The target was the DUF192 domain-containing protein from Methanococcus voltae.

Target sequence: MSNSNKDCFEDNYYKILDDNILNNEFPKVTIFDNLMENNVKNDINNNKTLKINGKNFKVLYASNFVDRALGLMFRDINYDEALVFKYIFRKIHVHTCFMKYPIYIIFLNDDKVVDFTYLKPWSTYQSKEYSNMMVEFKDASLKN

Starting minibinder: NKRIKELAELMKEAKKIIKKLNKYPKKEQIKFLKSMIKFVEYILKNAEDFAGMDELVIEFLKEVLEYLKKQLKKVEKKQ

In silico complex, binder last:
């Protein structure tokens, strides 16, 4: 049984994200837990969540050395998951070398969104503002 | 030695992706390979500017660059 109404809601969500990018506007992010806590022990099963423009995401931390260095290179996540990276306060320069899909990226200074972009594979981006956290999530409108 | 295994696994995955170019016409393979080479060279030249760019990733990208150059040479020799 096809979920055509569900696909319609997904399409509208991603159109809003695209409009945020086009208009240089940030998505609304609600953080339910303090994501800057350093109590993660390489445990990807923590139950923290965040909300982006009303959609809930399960938080995964890039907590070990390899995860922080590689990100989503050669890896995948679910469409309801967001990969969180914590950095010292800087302009964050990223690349999508060897990625298999495009990714939305939110840059934060603590709990404030300071930049937002959409990157295709084999691209680079440097955050417009200093930030200490990066959140990556997939474009489910490309799901098949 | 955990790092050496990780580098080998990364190179294995990279080669799988690059070998998928074989299904394209020769002209497109050359275009893609040249673009990938330029991109990796740019990242390596500016490695200090990229987040998460540690010694393992730098070594990995250097090996990727060498492999890409070998593949380009190989494809350019084919008729």
């Amino acid at each position: 049984m096809s979920n055509s109404n569900k696909d319609c809601f997904e399409d509208n969500y991603y159109k809003i994200l695209d409009d945020n990018i086009l208009n240089n506007e940030f998505p609304k992010v609600t953080i339910f837990d303090n994501l800057m806590e350093n109590n993660v022990k390489n445990d990807i099963n923590n139950n923290k969540t965040l909300k982006i423009n009303g959609k809930n995401f399960k938080v995964l931390y890039a907590s070990n050395f390899v995860d922080r260095a590689l990100g989503l290179m050669f890896r995948d996540i679910n469409y309801d998951e967001a990969l969180v990276f914590k950095y010292i306060f800087r302009k964050i320069h990223v690349h999508t070398c060897f990625m298999k899909y495009p990714i939305y990226i939110i840059f934060l200074n603590d709990d404030k969104v300071v930049d937002f972009t959409y990157l295709k594979p084999w691209s680079t981006y440097q955050s417009k503002e200093y930030s200490n956290m990066m959140v990556e999530f997939k474009d489910a409108s490309l799901k098949n | 030695n955990k790092r050496i295994k990780e580098l080998a696994e990364l190179m294995k995955e990279a080669k799988k992706i690059i070998k998928k170019l074989n299904k394209y016409p020769k002209k497109e393979q050359i275009k893609f390979l040249k673009s990938m080479i330029k991109f990796v060279e740019y990242i390596l030249k500016n490695a200090e500017d990229f987040a998460g760019m540690d010694e393992l990733v730098i070594e990995f990208l250097k090996e990727v660059l060498e492999y890409l150059k070998k593949q380009l040479k190989k494809v350019e020799k084919k008729q």

All structures and binding outcomes below were computed predictions, and none was measured experimentally.

## Mutant 1: F50->D

With the binder mutation F50->D, predicted affinity for the target decreased sharply. In the starting design, this loop phenylalanine lay against the target's H93, V94, H95 and T124, whereas the mutant could not be placed reliably. Burying a charge where the ring had been was probably costly.

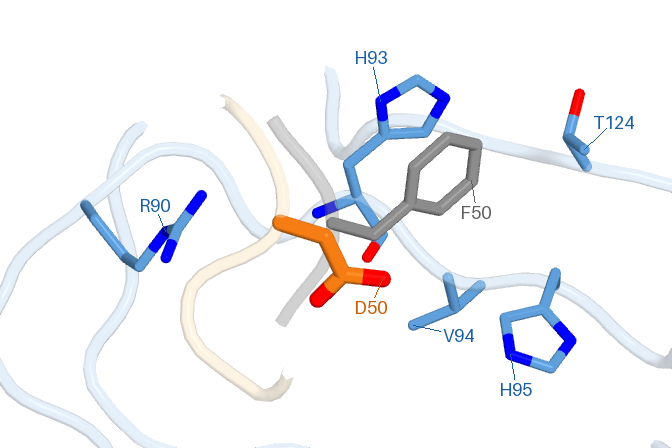
F50->D laid onto the earlier pose, with the old side chain gray, the new one orange and target residues R90, H93, V94, H95 and T124 blue. The close-ups each come from a single predicted structure, whose polar contacts are dashed; some don't hold up in repeat predictions, and the text doesn't count them.

## Mutant 2: D49->L and F50->V

Against the starting design, still the current lead, D49->L with F50->V lost heavily on predicted affinity. D49 in helix 2 had made a backbone hydrogen bond to the target's R90, and valine could probably cover little of the surface under F50. No dependable binding mode emerged, and neither mutation could be blamed alone.

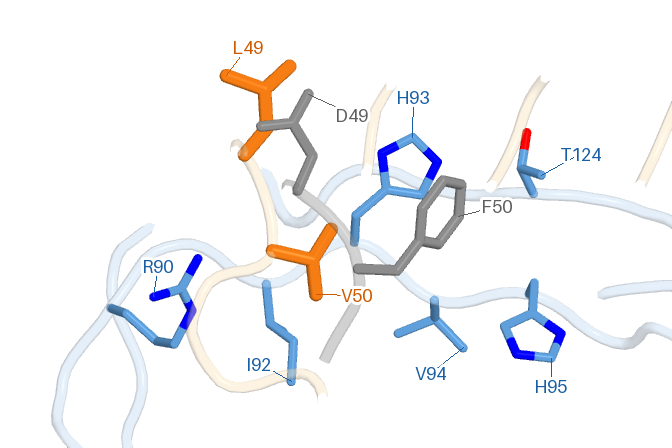
D49->L and F50->V near target residues R90, H93, V94, H95 and T124.

## Mutant 3: I17->Y

In the model, I17->Y seemed favorable to binding. The helix 1 isoleucine had touched the target's F74 and F98. Tyrosine kept both, reached M99, K100 and W122, and formed hydrogen bonds to W122 and the M99 backbone. A ring tipped with a hydroxyl apparently suited this aromatic patch and its polar edge. This mutant became the current lead.

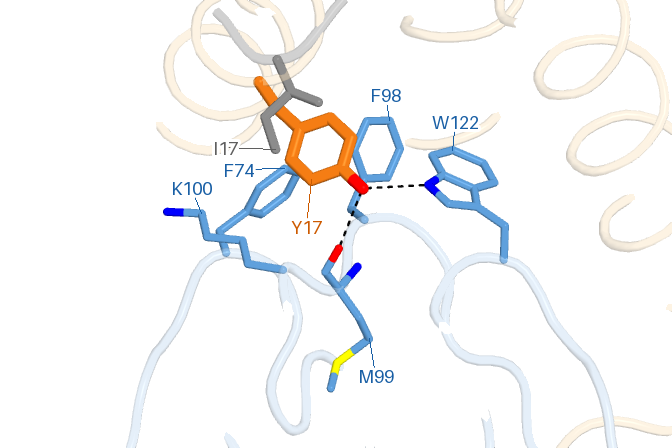
I17->Y among target residues F74, F98, M99, K100 and W122.

## Mutant 4: Y17->D

Relative to the current lead, Y17->D was predicted to bind far worse. Aspartate kept the target's F74 and formed a salt bridge with K100, but gave up F98, M99 and W122, including both hydrogen bonds. The binder shifted, bringing its E6 against the target's V66. The charge pair seemed a poor substitute for the ring.

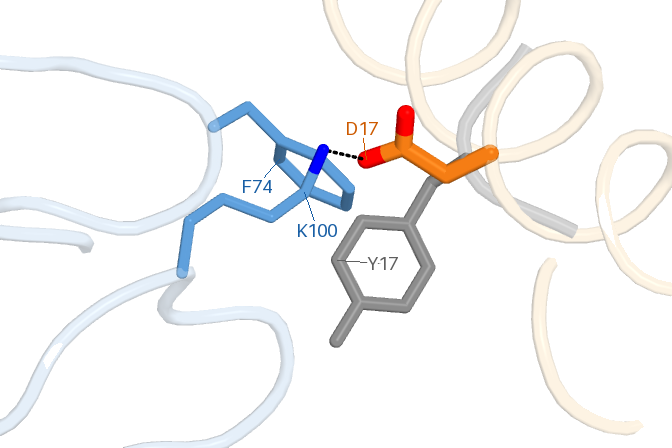
Y17->D beside target residues F74 and K100, with the old binder laid onto the new pose.

## Mutant 5: Y42->L and F60->V

Together, Y42->L and F60->V made the design bind worse in the model. Y42 in helix 2 had only grazed the target's H93 and T124, while F60 in helix 3 had rested on its M73, F74 and F98. Neither replacement held a lasting contact. Losing the F60 ring was the likelier cause, though it was not tested separately.

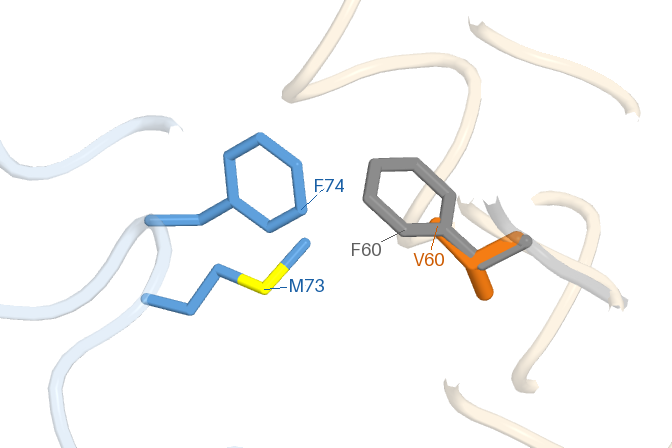
F60->V near target residues M73 and F74, with the old binder laid onto the new pose.

## Mutant 6: V40->Y

The V40->Y mutant's predicted affinity fell steeply. Valine in helix 2 had made only slight contact with the target's C97 and W122, and the mutant had no trustworthy placement. Tyrosine may have been too bulky for the space.

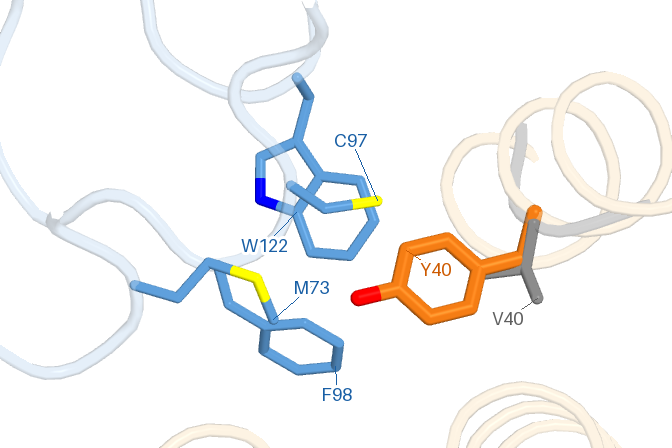
V40->Y laid onto the earlier pose, near target residues M73, C97, F98 and W122.

## Mutant 7: M53->K

Against the current lead, M53->K lost badly on predicted affinity. The loop methionine had merely brushed the target's H95, and no reliable complex was found with lysine. So light a contact did not explain so large a loss.

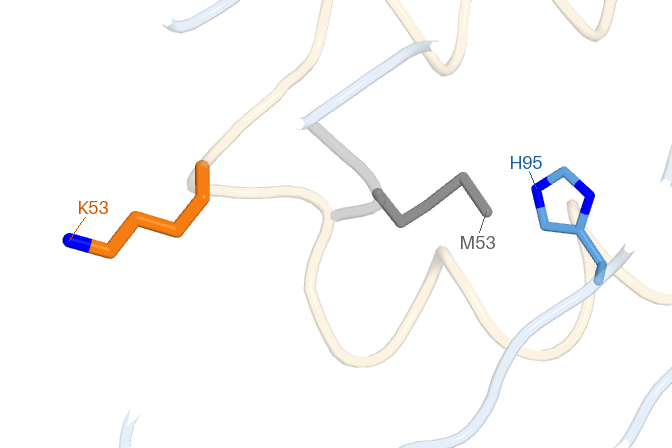
M53->K laid onto the earlier pose, beside target residue H95.

## Mutant 8: F50->I

Placed in the current lead, F50->I seemed inconsequential for predicted binding. Isoleucine retained the target's H93 and H95 but lost V94 and T124. Meanwhile, the binder's M36, Y42 and M53 settled against the target's F9, T124 and H95, respectively, perhaps compensating. A ring thus appeared dispensable here, but the lead kept F50.

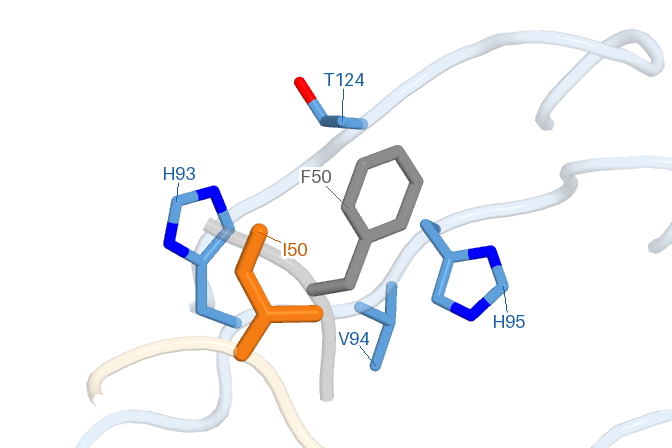
F50->I with target residues H93, V94, H95 and T124.

## Mutant 9: F32->Y

Relative to the current lead, F32->Y was expected to bind better. The helix 2 phenylalanine had no consistent partner, whereas tyrosine lay against the target's F9 and E10. The binder's Y24 also met the target's D7. The hydroxyl may have suited this partly polar rim, although no hydrogen bond appeared. Y32 joined Y17 in the current lead.

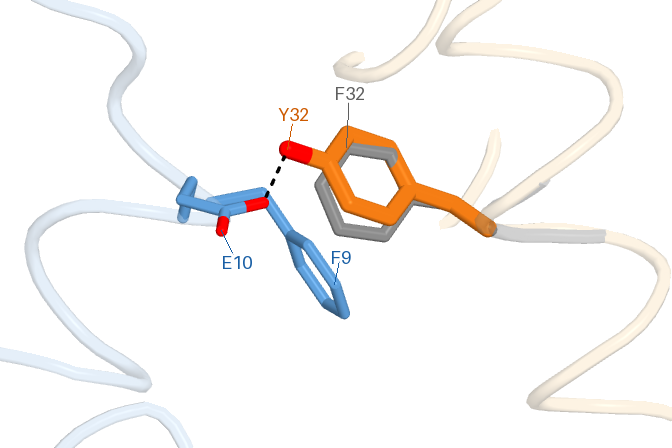
F32->Y near target residues F9 and E10, with the old binder laid onto the new pose.

## Mutant 10: F39->M

F39->M made no real difference to modelled binding. At this helix 2 position, methionine kept the target's W122, S123 and T124 but let go of H95 and C97. Elsewhere, the binder's K23 formed a salt bridge with the target's D7, its Y42 met the target's T124, and its K20 no longer sat near the like-charged target K100. These changes may have offset the loss, and F39 stayed.

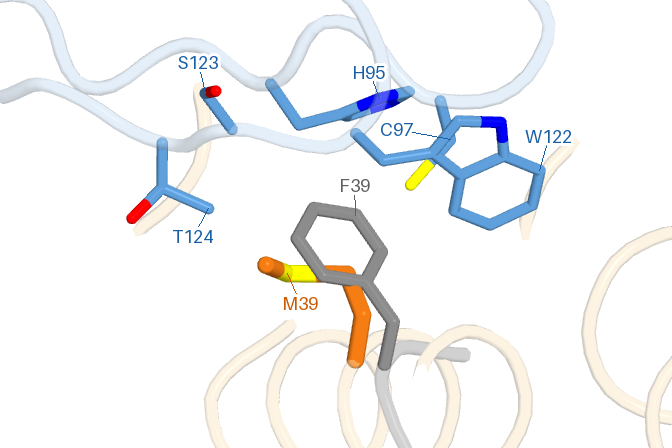
F39->M with target residues H95, C97, W122, S123 and T124.

## Mutant 11: Y17->R

The Y17->R mutant's predicted affinity decreased. Arginine still lay along the target's F74 and F98 and hydrogen-bonded to the M73 and F98 backbones, but it lost the bonds to M99 and W122 and put a positive charge near K100. The binder shifted, gaining contacts at the start of helix 1 while losing others at L10, L21 and Y24. Repulsion and poorer fit may both have contributed.

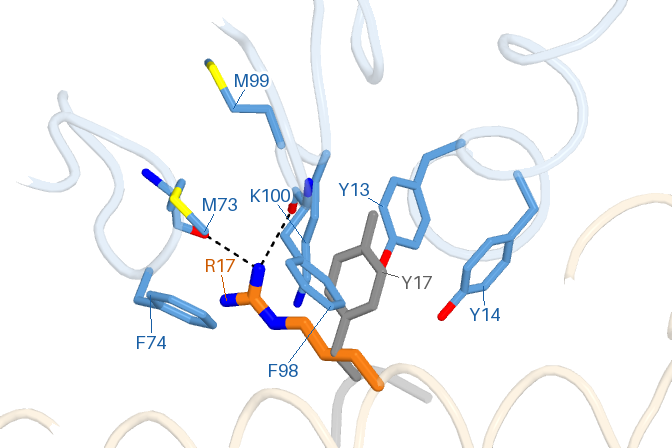
Y17->R among target residues M73, F74, F98, M99 and K100.

## Mutant 12: I43->L and V64->A

Against the current lead, I43->L with V64->A won on predicted affinity. Leucine in helix 2 kept the target's H95 and added C97, while the smaller alanine in helix 3 still reached the target's F98. The binder's Y24 lost the target's D7 and F9. Leucine's different branching may have improved the fit, but neither mutation was tested alone. Both were carried forward.

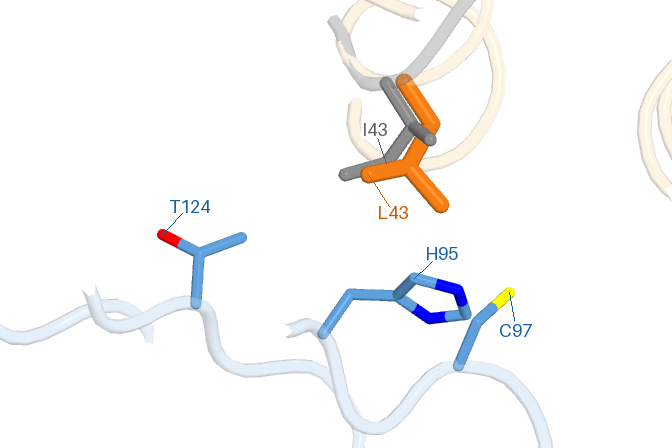
I43->L beside target residues H95, C97 and T124.

## Mutant 13: L43->Q

In the model, L43->Q seemed strongly unfavorable to binding. Glutamine stayed on the target's H95 but lost C97. Since the earlier isoleucine had also managed without C97, the larger penalty probably came from burying a polar amide with no hydrogen bond to the target.

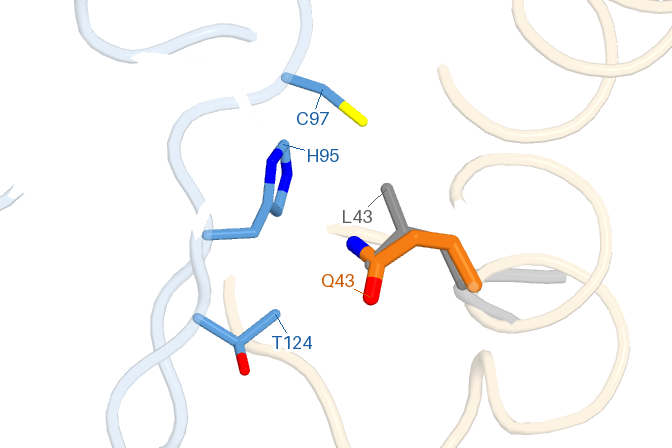
L43->Q beside target residues H95, C97 and T124.

## Mutant 14: V40->I

Relative to the current lead, V40->I was predicted to bind about the same. Isoleucine firmed up valine's faint contacts with the target's C97 and W122 and added F98. The site apparently had room for one more carbon, but extra contact brought no clear benefit, so V40 stayed.

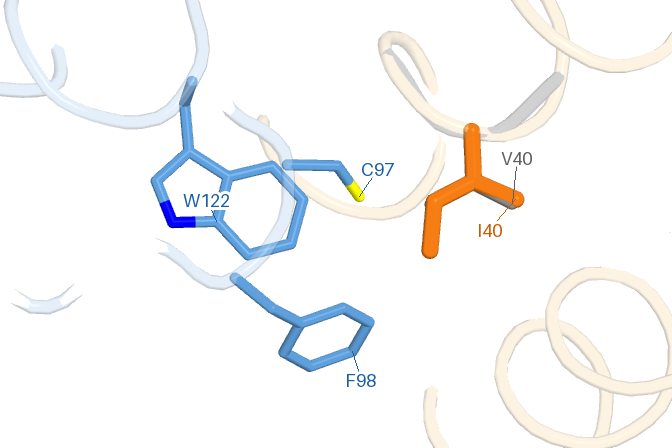
V40->I with target residues C97, F98 and W122.

## Mutant 15: K16->D and V40->I

Combining K16->D with V40->I left modelled binding essentially unchanged. Isoleucine again met the target's C97, F98 and W122, while position 16 in helix 1 had no stable partner with either charge. The binder's K23 formed a salt bridge with the target's D7, and its Y24 touched the target's F9, to no evident advantage. Neither mutation was kept.

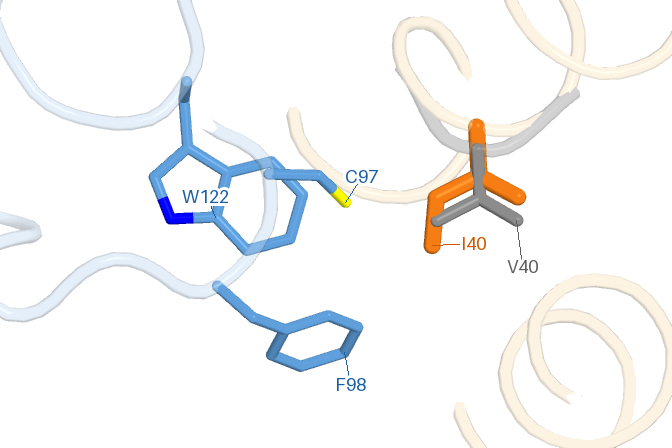
V40->I in the double mutant, with target residues C97, F98 and W122.

## Mutant 16: Y24->I and F39->A

With Y24->I and F39->A, predicted affinity dropped sharply. The loop residue Y24 had only skimmed the target's D11 and N12, and isoleucine made no lasting contact. F39 had spanned the target's H95, C97, W122, S123 and T124, of which alanine kept only W122, although the binder's Y42 picked up T124. Removing the F39 ring was the more plausible cause, but the pairing left that unproven.

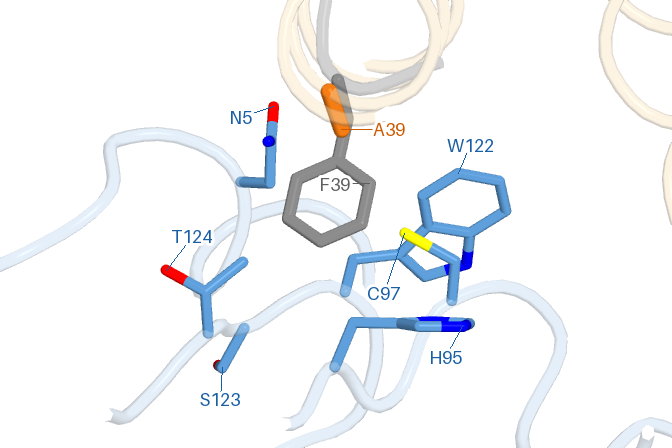
F39->A with target residues H95, C97, W122, S123 and T124.

## Mutant 17: Y17->F and F39->V

Against the current lead, Y17->F with F39->V lost on predicted affinity. Without the hydroxyl, position 17 kept most of its packing but lost the target's F74 and both hydrogen bonds. V39 reached only the target's C97 and W122. New contacts from the binder's Y42 and D49 around the target's H93 apparently fell short of compensating, and either mutation could have driven the decline.

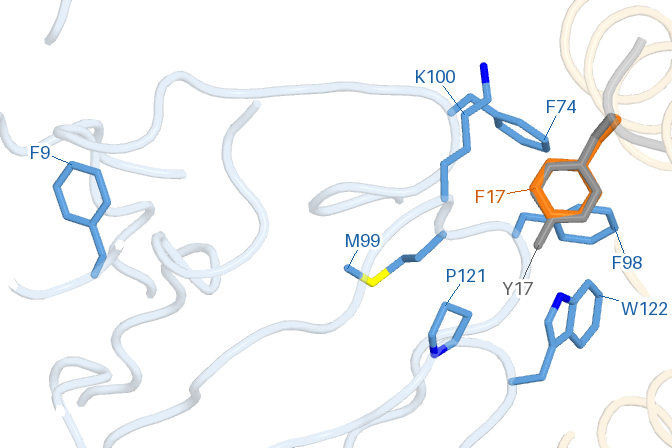
Y17->F among target residues F74, F98, M99, K100 and W122.

## The final design

The best design was mutant 12, which carried I17->Y, F32->Y, I43->L and V64->A. It was predicted to bind far better than the start, with a confidently modelled interface.

Final sequence: NKRIKELAELMKEAKKYIKKLNKYPKKEQIKYLKSMIKFVEYLLKNAEDFAGMDELVIEFLKEALEYLKKQLKKVEKKQ

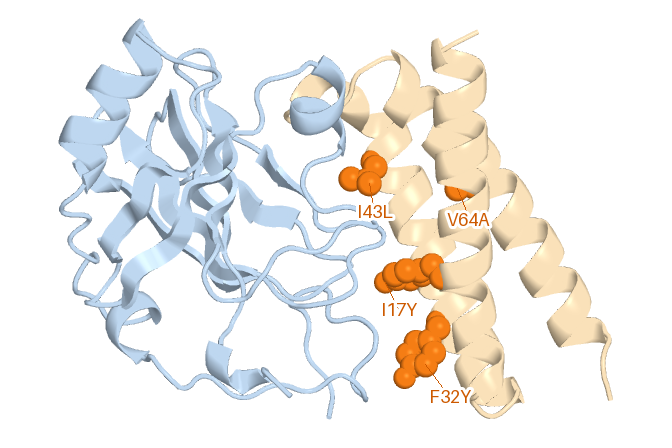
The final complex, with the target pale blue, the binder pale orange and side chains that differ from the start as orange spheres.

## What the predictions favored

The predictions favored a largely hydrophobic binder face with a few well-placed hydrogen bonds. Binder residues L10, A14, Y17, I18, F60 and A64 covered the target's F74 and F98 patch. Tyrosine did best among the residues tried at position 17, combining packing with bonds to the target's M99 and W122, and it also beat phenylalanine at position 32.

Around the target's H95 and C97, the models preferred a large nonpolar side chain at binder position 39 (phenylalanine or methionine), valine or isoleucine at 40, and leucine at 43, as tested alongside A64. Position 50 accepted phenylalanine or isoleucine, flanked by backbone hydrogen bonds from D49 and A51 to the target's H93.

The predictions argued against aspartate or arginine at binder position 17, aspartate at 50, lysine at 53, glutamine at 43 and tyrosine at 40. On the weaker evidence of paired mutations, they also disfavored small side chains in place of F39, F50 or F60.